A nanobody against a copper binding protein from Candidatus Ishikawaella capsulata

The surface that this nanobody covers on the copper binding protein of Candidatus Ishikawaella capsulata has three main parts: a helix displaying a methionine among charged residues, a pair of loops that each carry a proline, and strands that mix aromatic, polar and acidic side chains. Every structure and outcome described here is computed, and none rests on a binding measurement.

Target sequence: MAYLTKEIYLMEVQSAIIVWCTVPDQATAEMLAKETLKEKITTCVTILPHVKSIYLWENNIVTSDELQMLFKGNACHQQELFKLIKKLHPYKLPEIFSILIDSGEAKYLTWLY

Starting nanobody sequence: QVQLQESGGGLVQAGGSLRLSCAASGTTVSEVSTGWYRQAPGKEREFVATIYVSGRPYYADSVKGRFTISRDNAKNTVYLQMNSLKPEDTAVYYCAVLNPYIRGSYYWGQGTQVTVSS

Folding the sequences together gives this model.
Amino acid sequence: MAYLTKEIYLMEVQSAIIVWCTVPDQATAEMLAKETLKEKITTCVTILPHVKSIYLWENNIVTSDELQMLFKGNACHQQELFKLIKKLHPYKLPEIFSILIDSGEAKYLTWLY
Amino acid sequence: QVQLQESGGGLVQAGGSLRLSCAASGTTVSEVSTGWYRQAPGKEREFVATIYVSGRPYYADSVKGRFTISRDNAKNTVYLQMNSLKPEDTAVYYCAVLNPYIRGSYYWGQGTQVTVSS
Repeated sequence: MAYLTKEIYLMEVQSAIIVWCTVPDQATAEMLAKETLKEKITTCVTILPHVKSIYLWENNIVTSDELQMLFKGNACHQQELFKLIKKLHPYKLPEIFSILIDSGEAKYLTWLY
Repeated sequence: QVQLQESGGGLVQAGGSLRLSCAASGTTVSEVSTGWYRQAPGKEREFVATIYVSGRPYYADSVKGRFTISRDNAKNTVYLQMNSLKPEDTAVYYCAVLNPYIRGSYYWGQGTQVTVSS
């Protein structure tokens, strides 16, 4: 009997992510979008203008006006995307995290890949 | 407290050049993002250029190829070299630095007038 392990016949599952990142201004949003798209580590970047971030800083409640960025693409680029965003981001502690896209319309997901 | 002083503005003929300076105190220009913005009468303030902490510049499409932002860390000063000036570049130019503590907040200079005659 031949040993056929699940690992030998498993194909890499394509999965998509959204990386969330806030930025201080439109120029930074456009710069990050263009640079990450040029490196082909994201497929589509959505920019939500005029968001507010409310948080604690040194025991004070702070309100900041920002833009929310959503970098959509193949999960295989996640670490490269984090690294490039962090390298180019003007904040000392930028918001950078990913959310796995559980499911979506098939042709759209194929395009993100 | 962060203070920014712009200088180098003036009247110039179209096709000419000017260099703007932004001298900073209360912050170190190598540790923050610094940008140039401009506002023409009756218009909204618009982005011109920024230099990020890394030293990487970024430009508005309208000035790309004509303007150069640079930084002199020893003088704690950021420059905007403006070449091939056009009448539509006429505006008050403001230096701004990103607040290192409050996200999305900037310190602004008082501005310097640039007038480009045709």

Residues are numbered sequentially along each chain, not by an antibody scheme. At the start, the binder's framework residue F47 and its CDR2 residues Y52, R56 and Y58 face the helix, while CDR3 reaches the loops and strands. Each trial is compared with the parent, the best design up to that point.

In trial 1, E31D ranks about the same as the parent and is not kept. Neither glutamate nor the shorter aspartate makes a lasting contact with the target from this CDR1 position, which probably explains why length matters little.

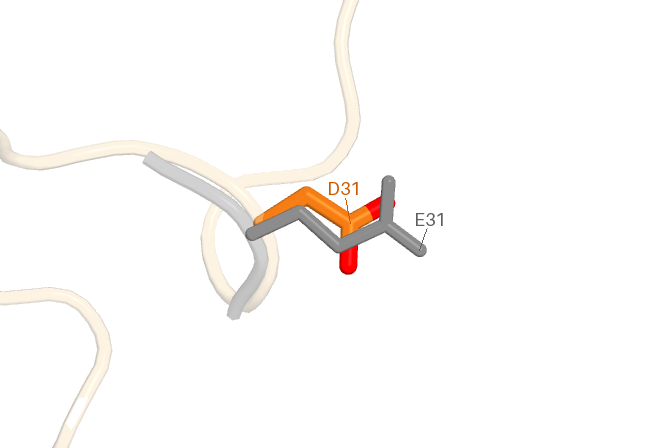
Binder mutation E31D, with the old side chain gray and the new one orange; target residues, blue in close-ups, are too distant to appear here. The close-ups each come from a single predicted structure, whose polar contacts are dashed; the text follows the consensus of the predictions, so the two can differ.

Trial 2, L98R, ranks far lower. The parent's CDR3 leucine rests against target P24, P90 and Y91, and with arginine the complex cannot be modelled reliably. A long, charged side chain is probably a poor match for these largely nonpolar rings.

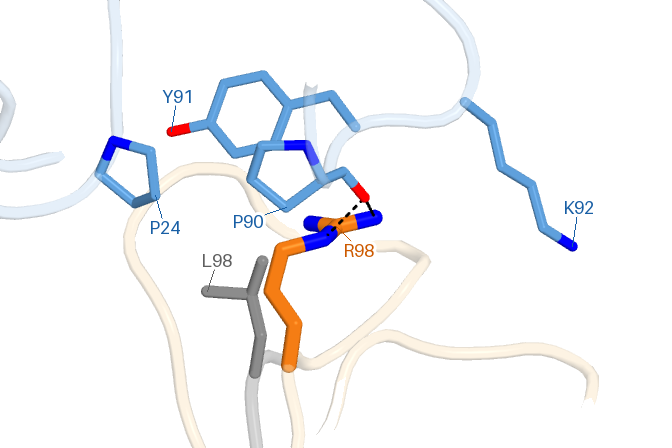
Binder mutation L98R with target P24, P90, Y91 and K92.

With R103N, trial 3 ranks lower. In CDR3, R103 lies against target Y55, E66 and Y91, forms a salt bridge with E66, and hydrogen bonds through its backbone to Y55 and S64. Asparagine keeps the backbone bonds but gives up packing on Y55 and offers E66 a neutral hydrogen bond, apparently a poor substitute for the charge pair.

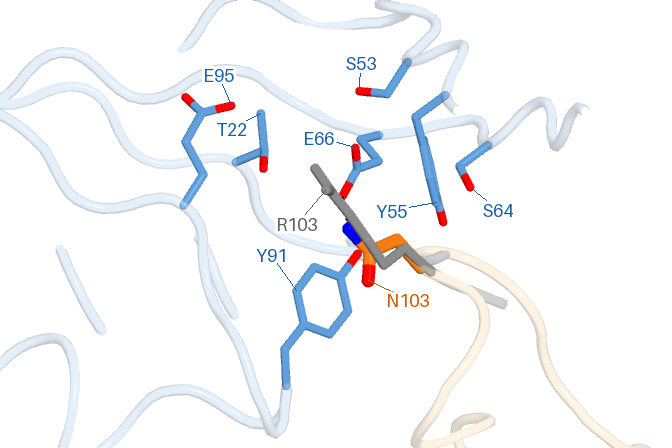
Binder mutation R103N among target residues including Y55, S64, E66 and Y91.

Trial 4 combines Y52W+G104P and ranks far lower. In the parent, Y52 hydrogen bonds to target T28 and packs against M31 and P90, while the backbone of CDR3 residue G104 bonds to target Y91. The mutant has no dependable placement. Tryptophan may be too bulky, or proline may distort the loop, but their effects cannot be separated.

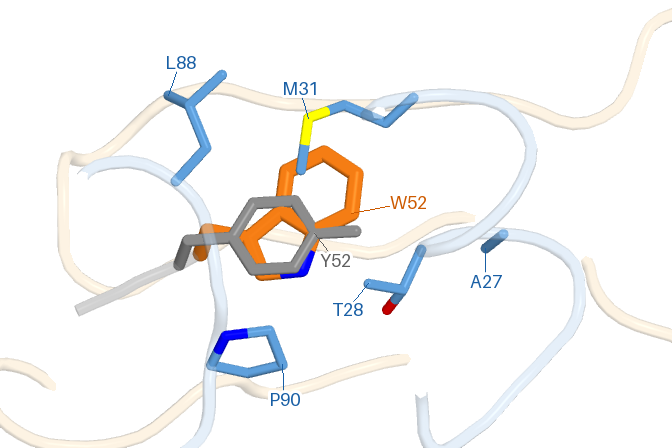
Binder mutation Y52W with target A27, T28, M31, L88 and P90.

L98I, in trial 5, ranks far higher and becomes the parent. Isoleucine meets the same target residues as leucine, P24, P90 and Y91, and binder Y52 gains packing against target T28. Branching nearer the backbone may fit this patch more snugly and let CDR2 settle onto the helix.

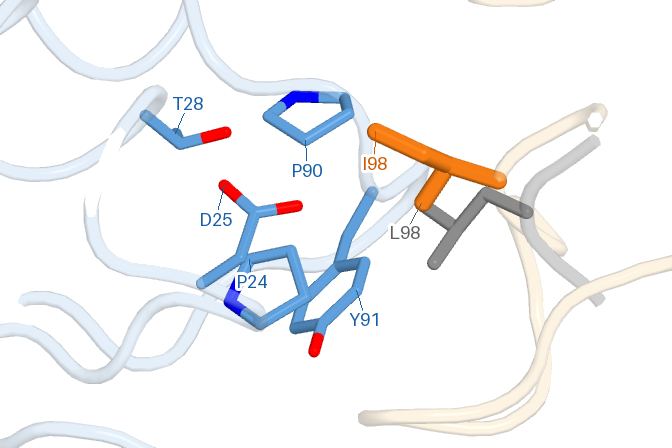
Binder mutation L98I with target P24, D25, T28, P90 and Y91.

Trial 6 introduces N99D, which ranks higher and is carried forward. Both the amide and the acid only graze target Y91 from this CDR3 position, so the contacts do not explain the gain.

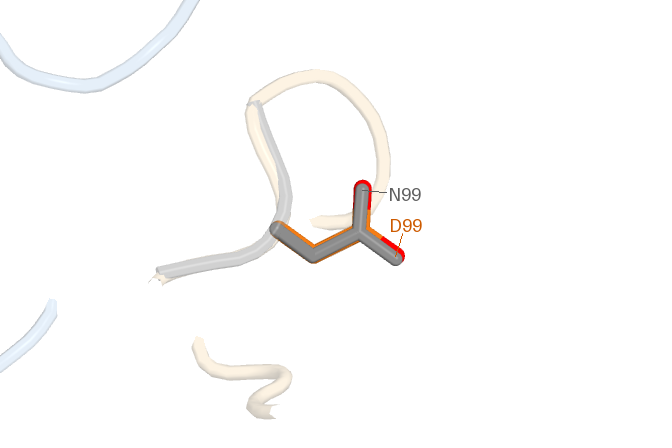
Binder mutation N99D, with no target residue near enough to be drawn.

In trial 7, Y106I ranks lower. The CDR3 tyrosine hydrogen bonds to target D25 and the backbone of P24, whereas isoleucine only brushes P24. Binder Y37 picks up a hydrogen bond to D25, but this seems not to make up for the missing polar group at 106.

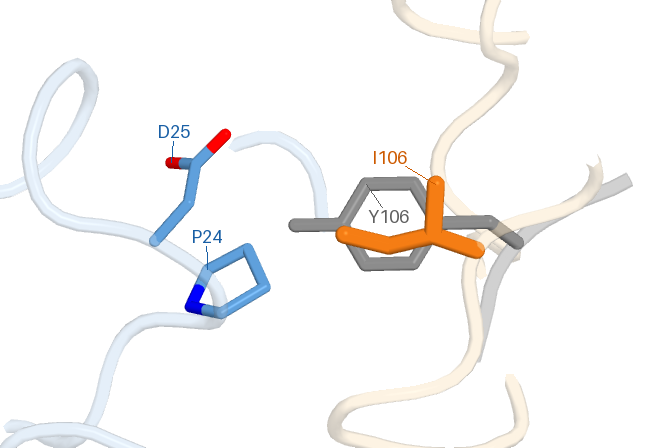
Binder mutation Y106I with target P24 and D25.

Y52F ranks lower in trial 8. Without the hydroxyl, the ring still packs on target A27, T28 and M31, but loses its contact with P90 and its hydrogen bonds to the side chain and backbone of T28. Binder R56 also stops packing against target E35, and binder Y58 loses target M31 and K34. The hydroxyl may therefore help position CDR2 as a whole.

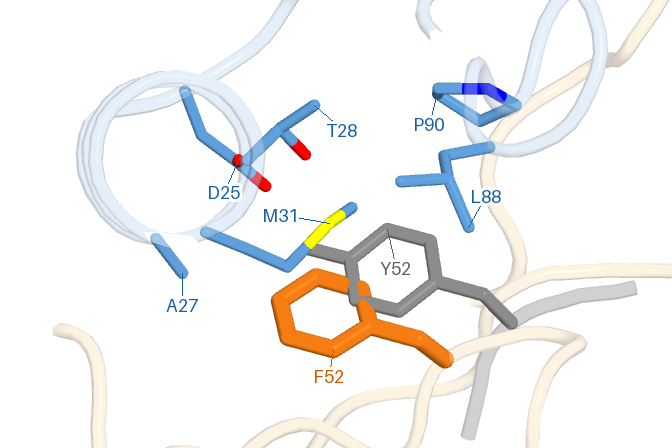
Binder mutation Y52F near target A27, T28, M31 and P90.

Trial 9, I102V, leaves the rank essentially unchanged, and the parent stays. The CDR3 isoleucine leans on target W57, while the smaller valine only skims Y55, W57 and V62. That packing appears to contribute little.

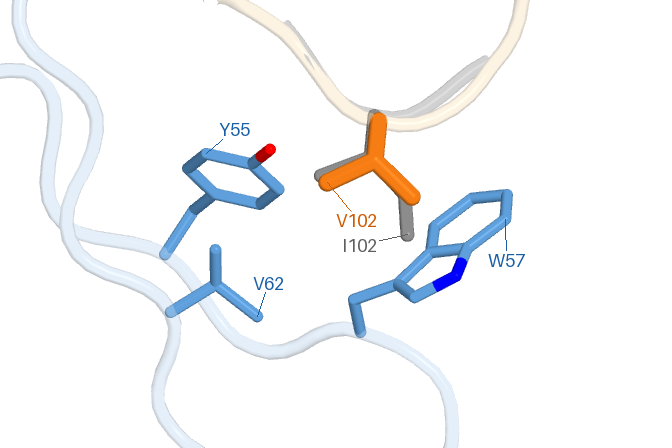
Binder mutation I102V with target Y55, W57 and V62.

Trial 10 makes the mutation Y52I and ranks lower. Isoleucine touches target M31 and L88 but gives up T28 and P90. Nearby, binder Y58 replaces R56 in packing against target E35 and loses its contact with A27 and its hydrogen bond to E30. Nonpolar bulk alone seems unable to replace a ring bearing a hydroxyl.

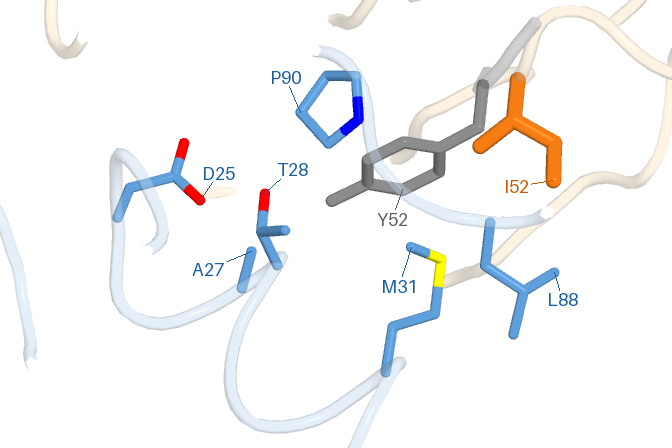
Binder mutation Y52I near target T28, M31, L88 and P90.

R103W, in trial 11, ranks lower. Tryptophan preserves the backbone hydrogen bonds, packs against target Y55, Y91 and E95, and bonds to the backbone of L93. The salt bridge to target E66 is gone, however, and the new contacts apparently do not repay its loss.

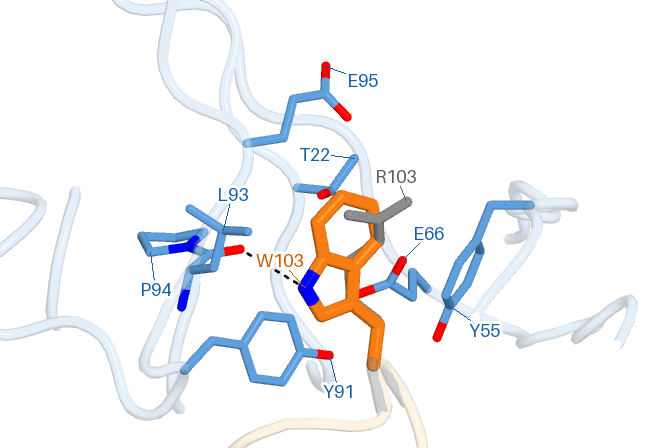
Binder mutation R103W near target Y55, E66, Y91, L93 and E95.

In trial 12, R103M ranks lower. Methionine reproduces arginine's backbone bonds and its packing on target Y55, E66 and Y91, but not the salt bridge. Together with the asparagine and tryptophan results, this points to the charged group as the feature that matters.

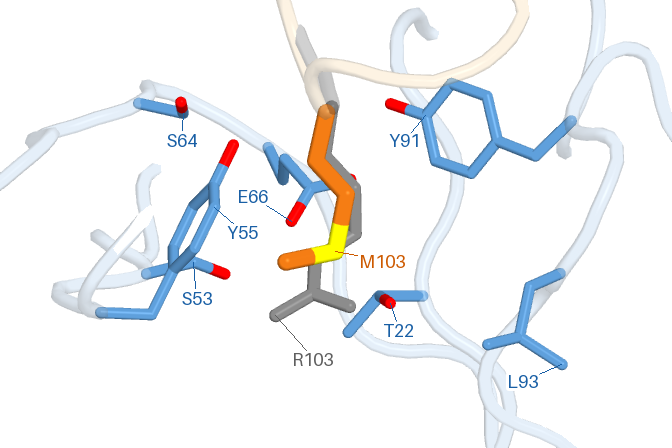
Binder mutation R103M near target Y55, S64, E66 and Y91.

The pair E31Y+Y58D ranks far lower in trial 13, and the model finds no convincing arrangement of the complex. In the parent, E31 scarcely reaches target K92, whereas Y58 covers target A27, E30 and M31 and hydrogen bonds to E30 and K34. Replacing that ring with an acid near E30 is the likelier cause, though it is not tested alone.

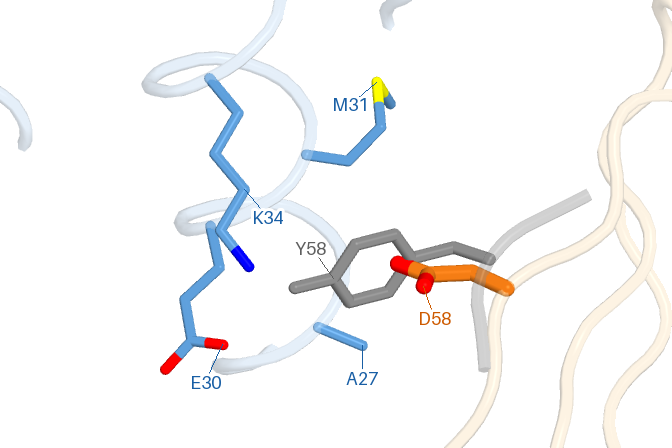
Binder mutation Y58D with target A27, E30, M31 and K34.

Trial 14, the reversion I98L, ranks far lower. Leucine still contacts target P24, P90 and Y91, but binder Y52 loses its packing on target T28 and its hydrogen bond to that residue's backbone. This mirrors trial 5 and supports the inference that shape at 98 influences how Y52 sits.

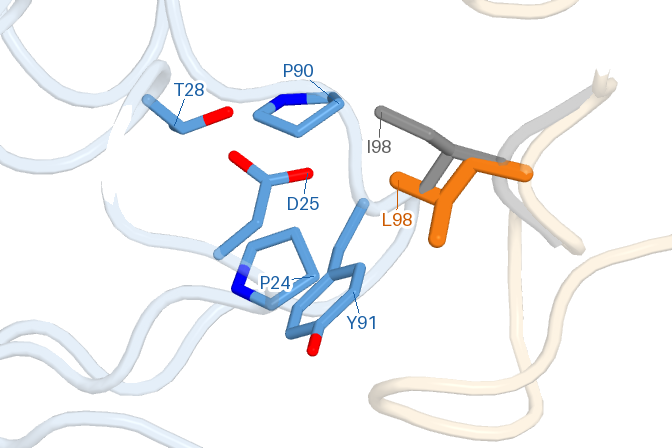
Binder mutation I98L with target P24, D25, T28, P90 and Y91.

With Y52K, trial 15 ranks far lower. The tyrosine's contacts with target T28, M31 and P90 give way to a complex too uncertain to interpret. A flexible, charged chain probably suits this partly nonpolar site badly.

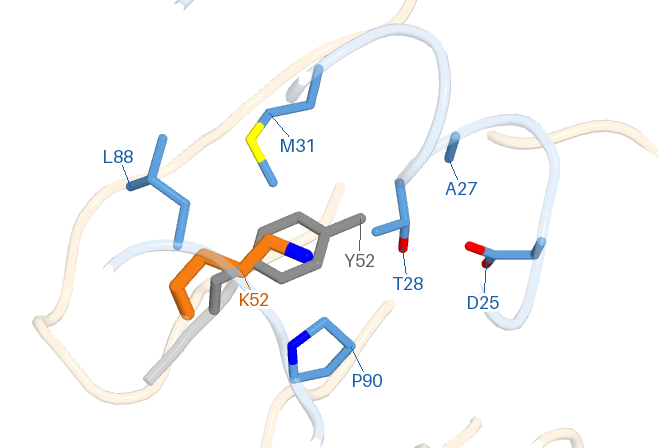
Binder mutation Y52K near target T28, M31 and P90.

Trial 16 joins Y52R+Y58E and ranks far lower. Arginine hydrogen bonds to target T28 and the backbone of A27 and packs on T28 and M31, but misses P90. Glutamate at 58 retains only target M31, losing A27, E30 and K34. Removing both rings plausibly leaves the helix poorly covered, although the share of each mutation is unknown.

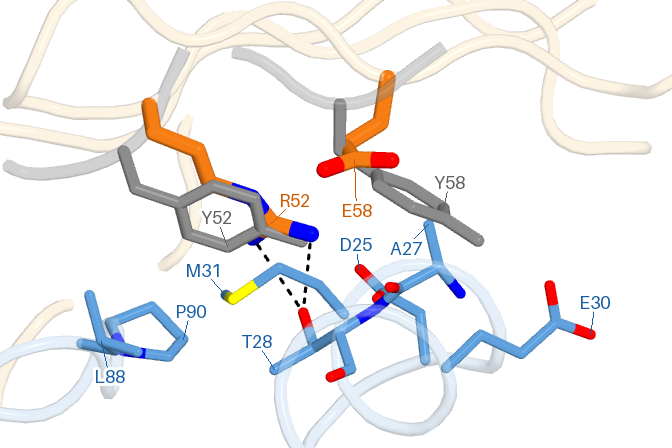
Binder mutations Y52R+Y58E near target A27, T28, E30, M31 and P90.

P100T ranks far lower in trial 17. Threonine keeps this CDR3 position's backbone hydrogen bond with the backbone of target K92 and adds packing on that residue, yet binder Y52 loses target P90. Proline's rigidity may hold the loop in a favorable shape, something the local contacts do not reveal.

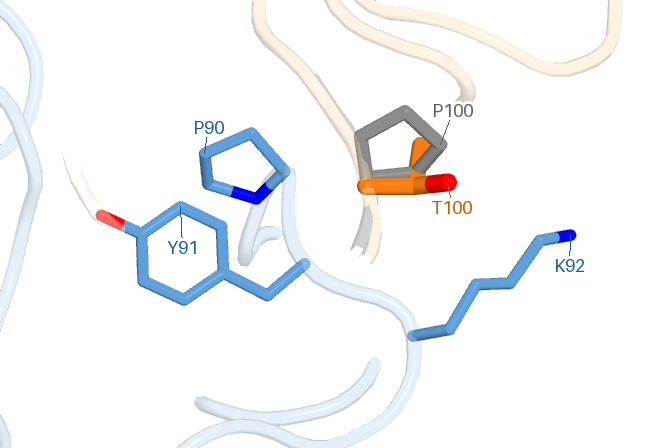
Binder mutation P100T with target P90, Y91 and K92.

In trial 18, R56F+Y106H ranks higher, and both mutations are kept. Phenylalanine at 56 gives up the salt bridge to target E35 but still packs on M31 and E35, reaches L88, and removes a positive charge from beside target K38. Histidine at 106 keeps a hydrogen bond to target D25 and packs on P24 and D25, though the bond to the P24 backbone goes. Binder Y58 loses its hydrogen bond to target E30. Added packing and less repulsion could explain the gain, but neither mutation can be credited alone.

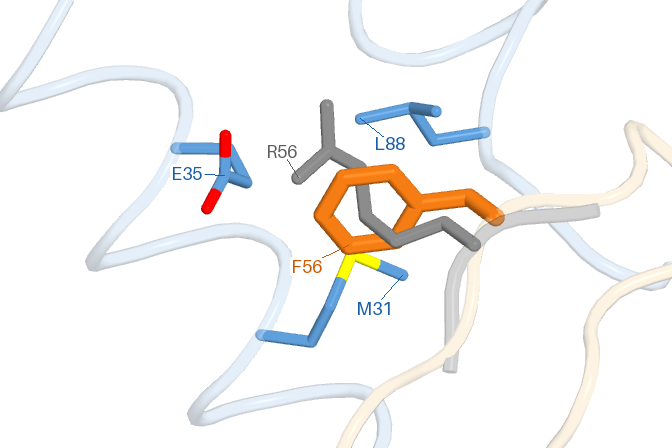
Binder mutation R56F with target M31, E35 and L88.

The best design overall carries R56F+L98I+N99D+Y106H. It ranks far higher than the start, and its interface is predicted with confidence.

Final nanobody sequence: QVQLQESGGGLVQAGGSLRLSCAASGTTVSEVSTGWYRQAPGKEREFVATIYVSGFPYYADSVKGRFTISRDNAKNTVYLQMNSLKPEDTAVYYCAVIDPYIRGSHYWGQGTQVTVSS

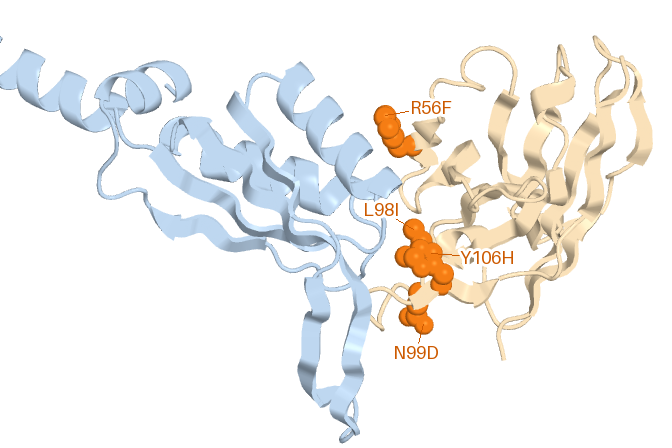
The whole final complex, with the target pale blue, the binder pale orange and the side chains that differ from the start as orange spheres.

Along the target helix, the predictions favor aromatic side chains around M31. Binder position 52 does best with tyrosine, whose hydroxyl reaches target T28. Tyrosine at 58 and phenylalanine at 56 extend the cover, although the evidence for both comes from paired mutations. Against the target loops, they favor isoleucine at binder position 98, beside target P24 and P90, proline at 100, and a ring at 106 that can hydrogen bond to target D25. Aspartate at 99 is preferred for reasons that remain unclear. On the strands, they favor arginine at 103, which in the final model forms salt bridges with target E66 and E95.

The same predictions argue against leucine or arginine at binder position 98, neutral replacements at 103, threonine at 100, isoleucine at 106, and loss of the hydroxyl or ring at 52. Acids at 58 and proline at 104 are suspect, though never tried alone. Shortening the side chain slightly at binder position 31 or 102 makes little predicted difference.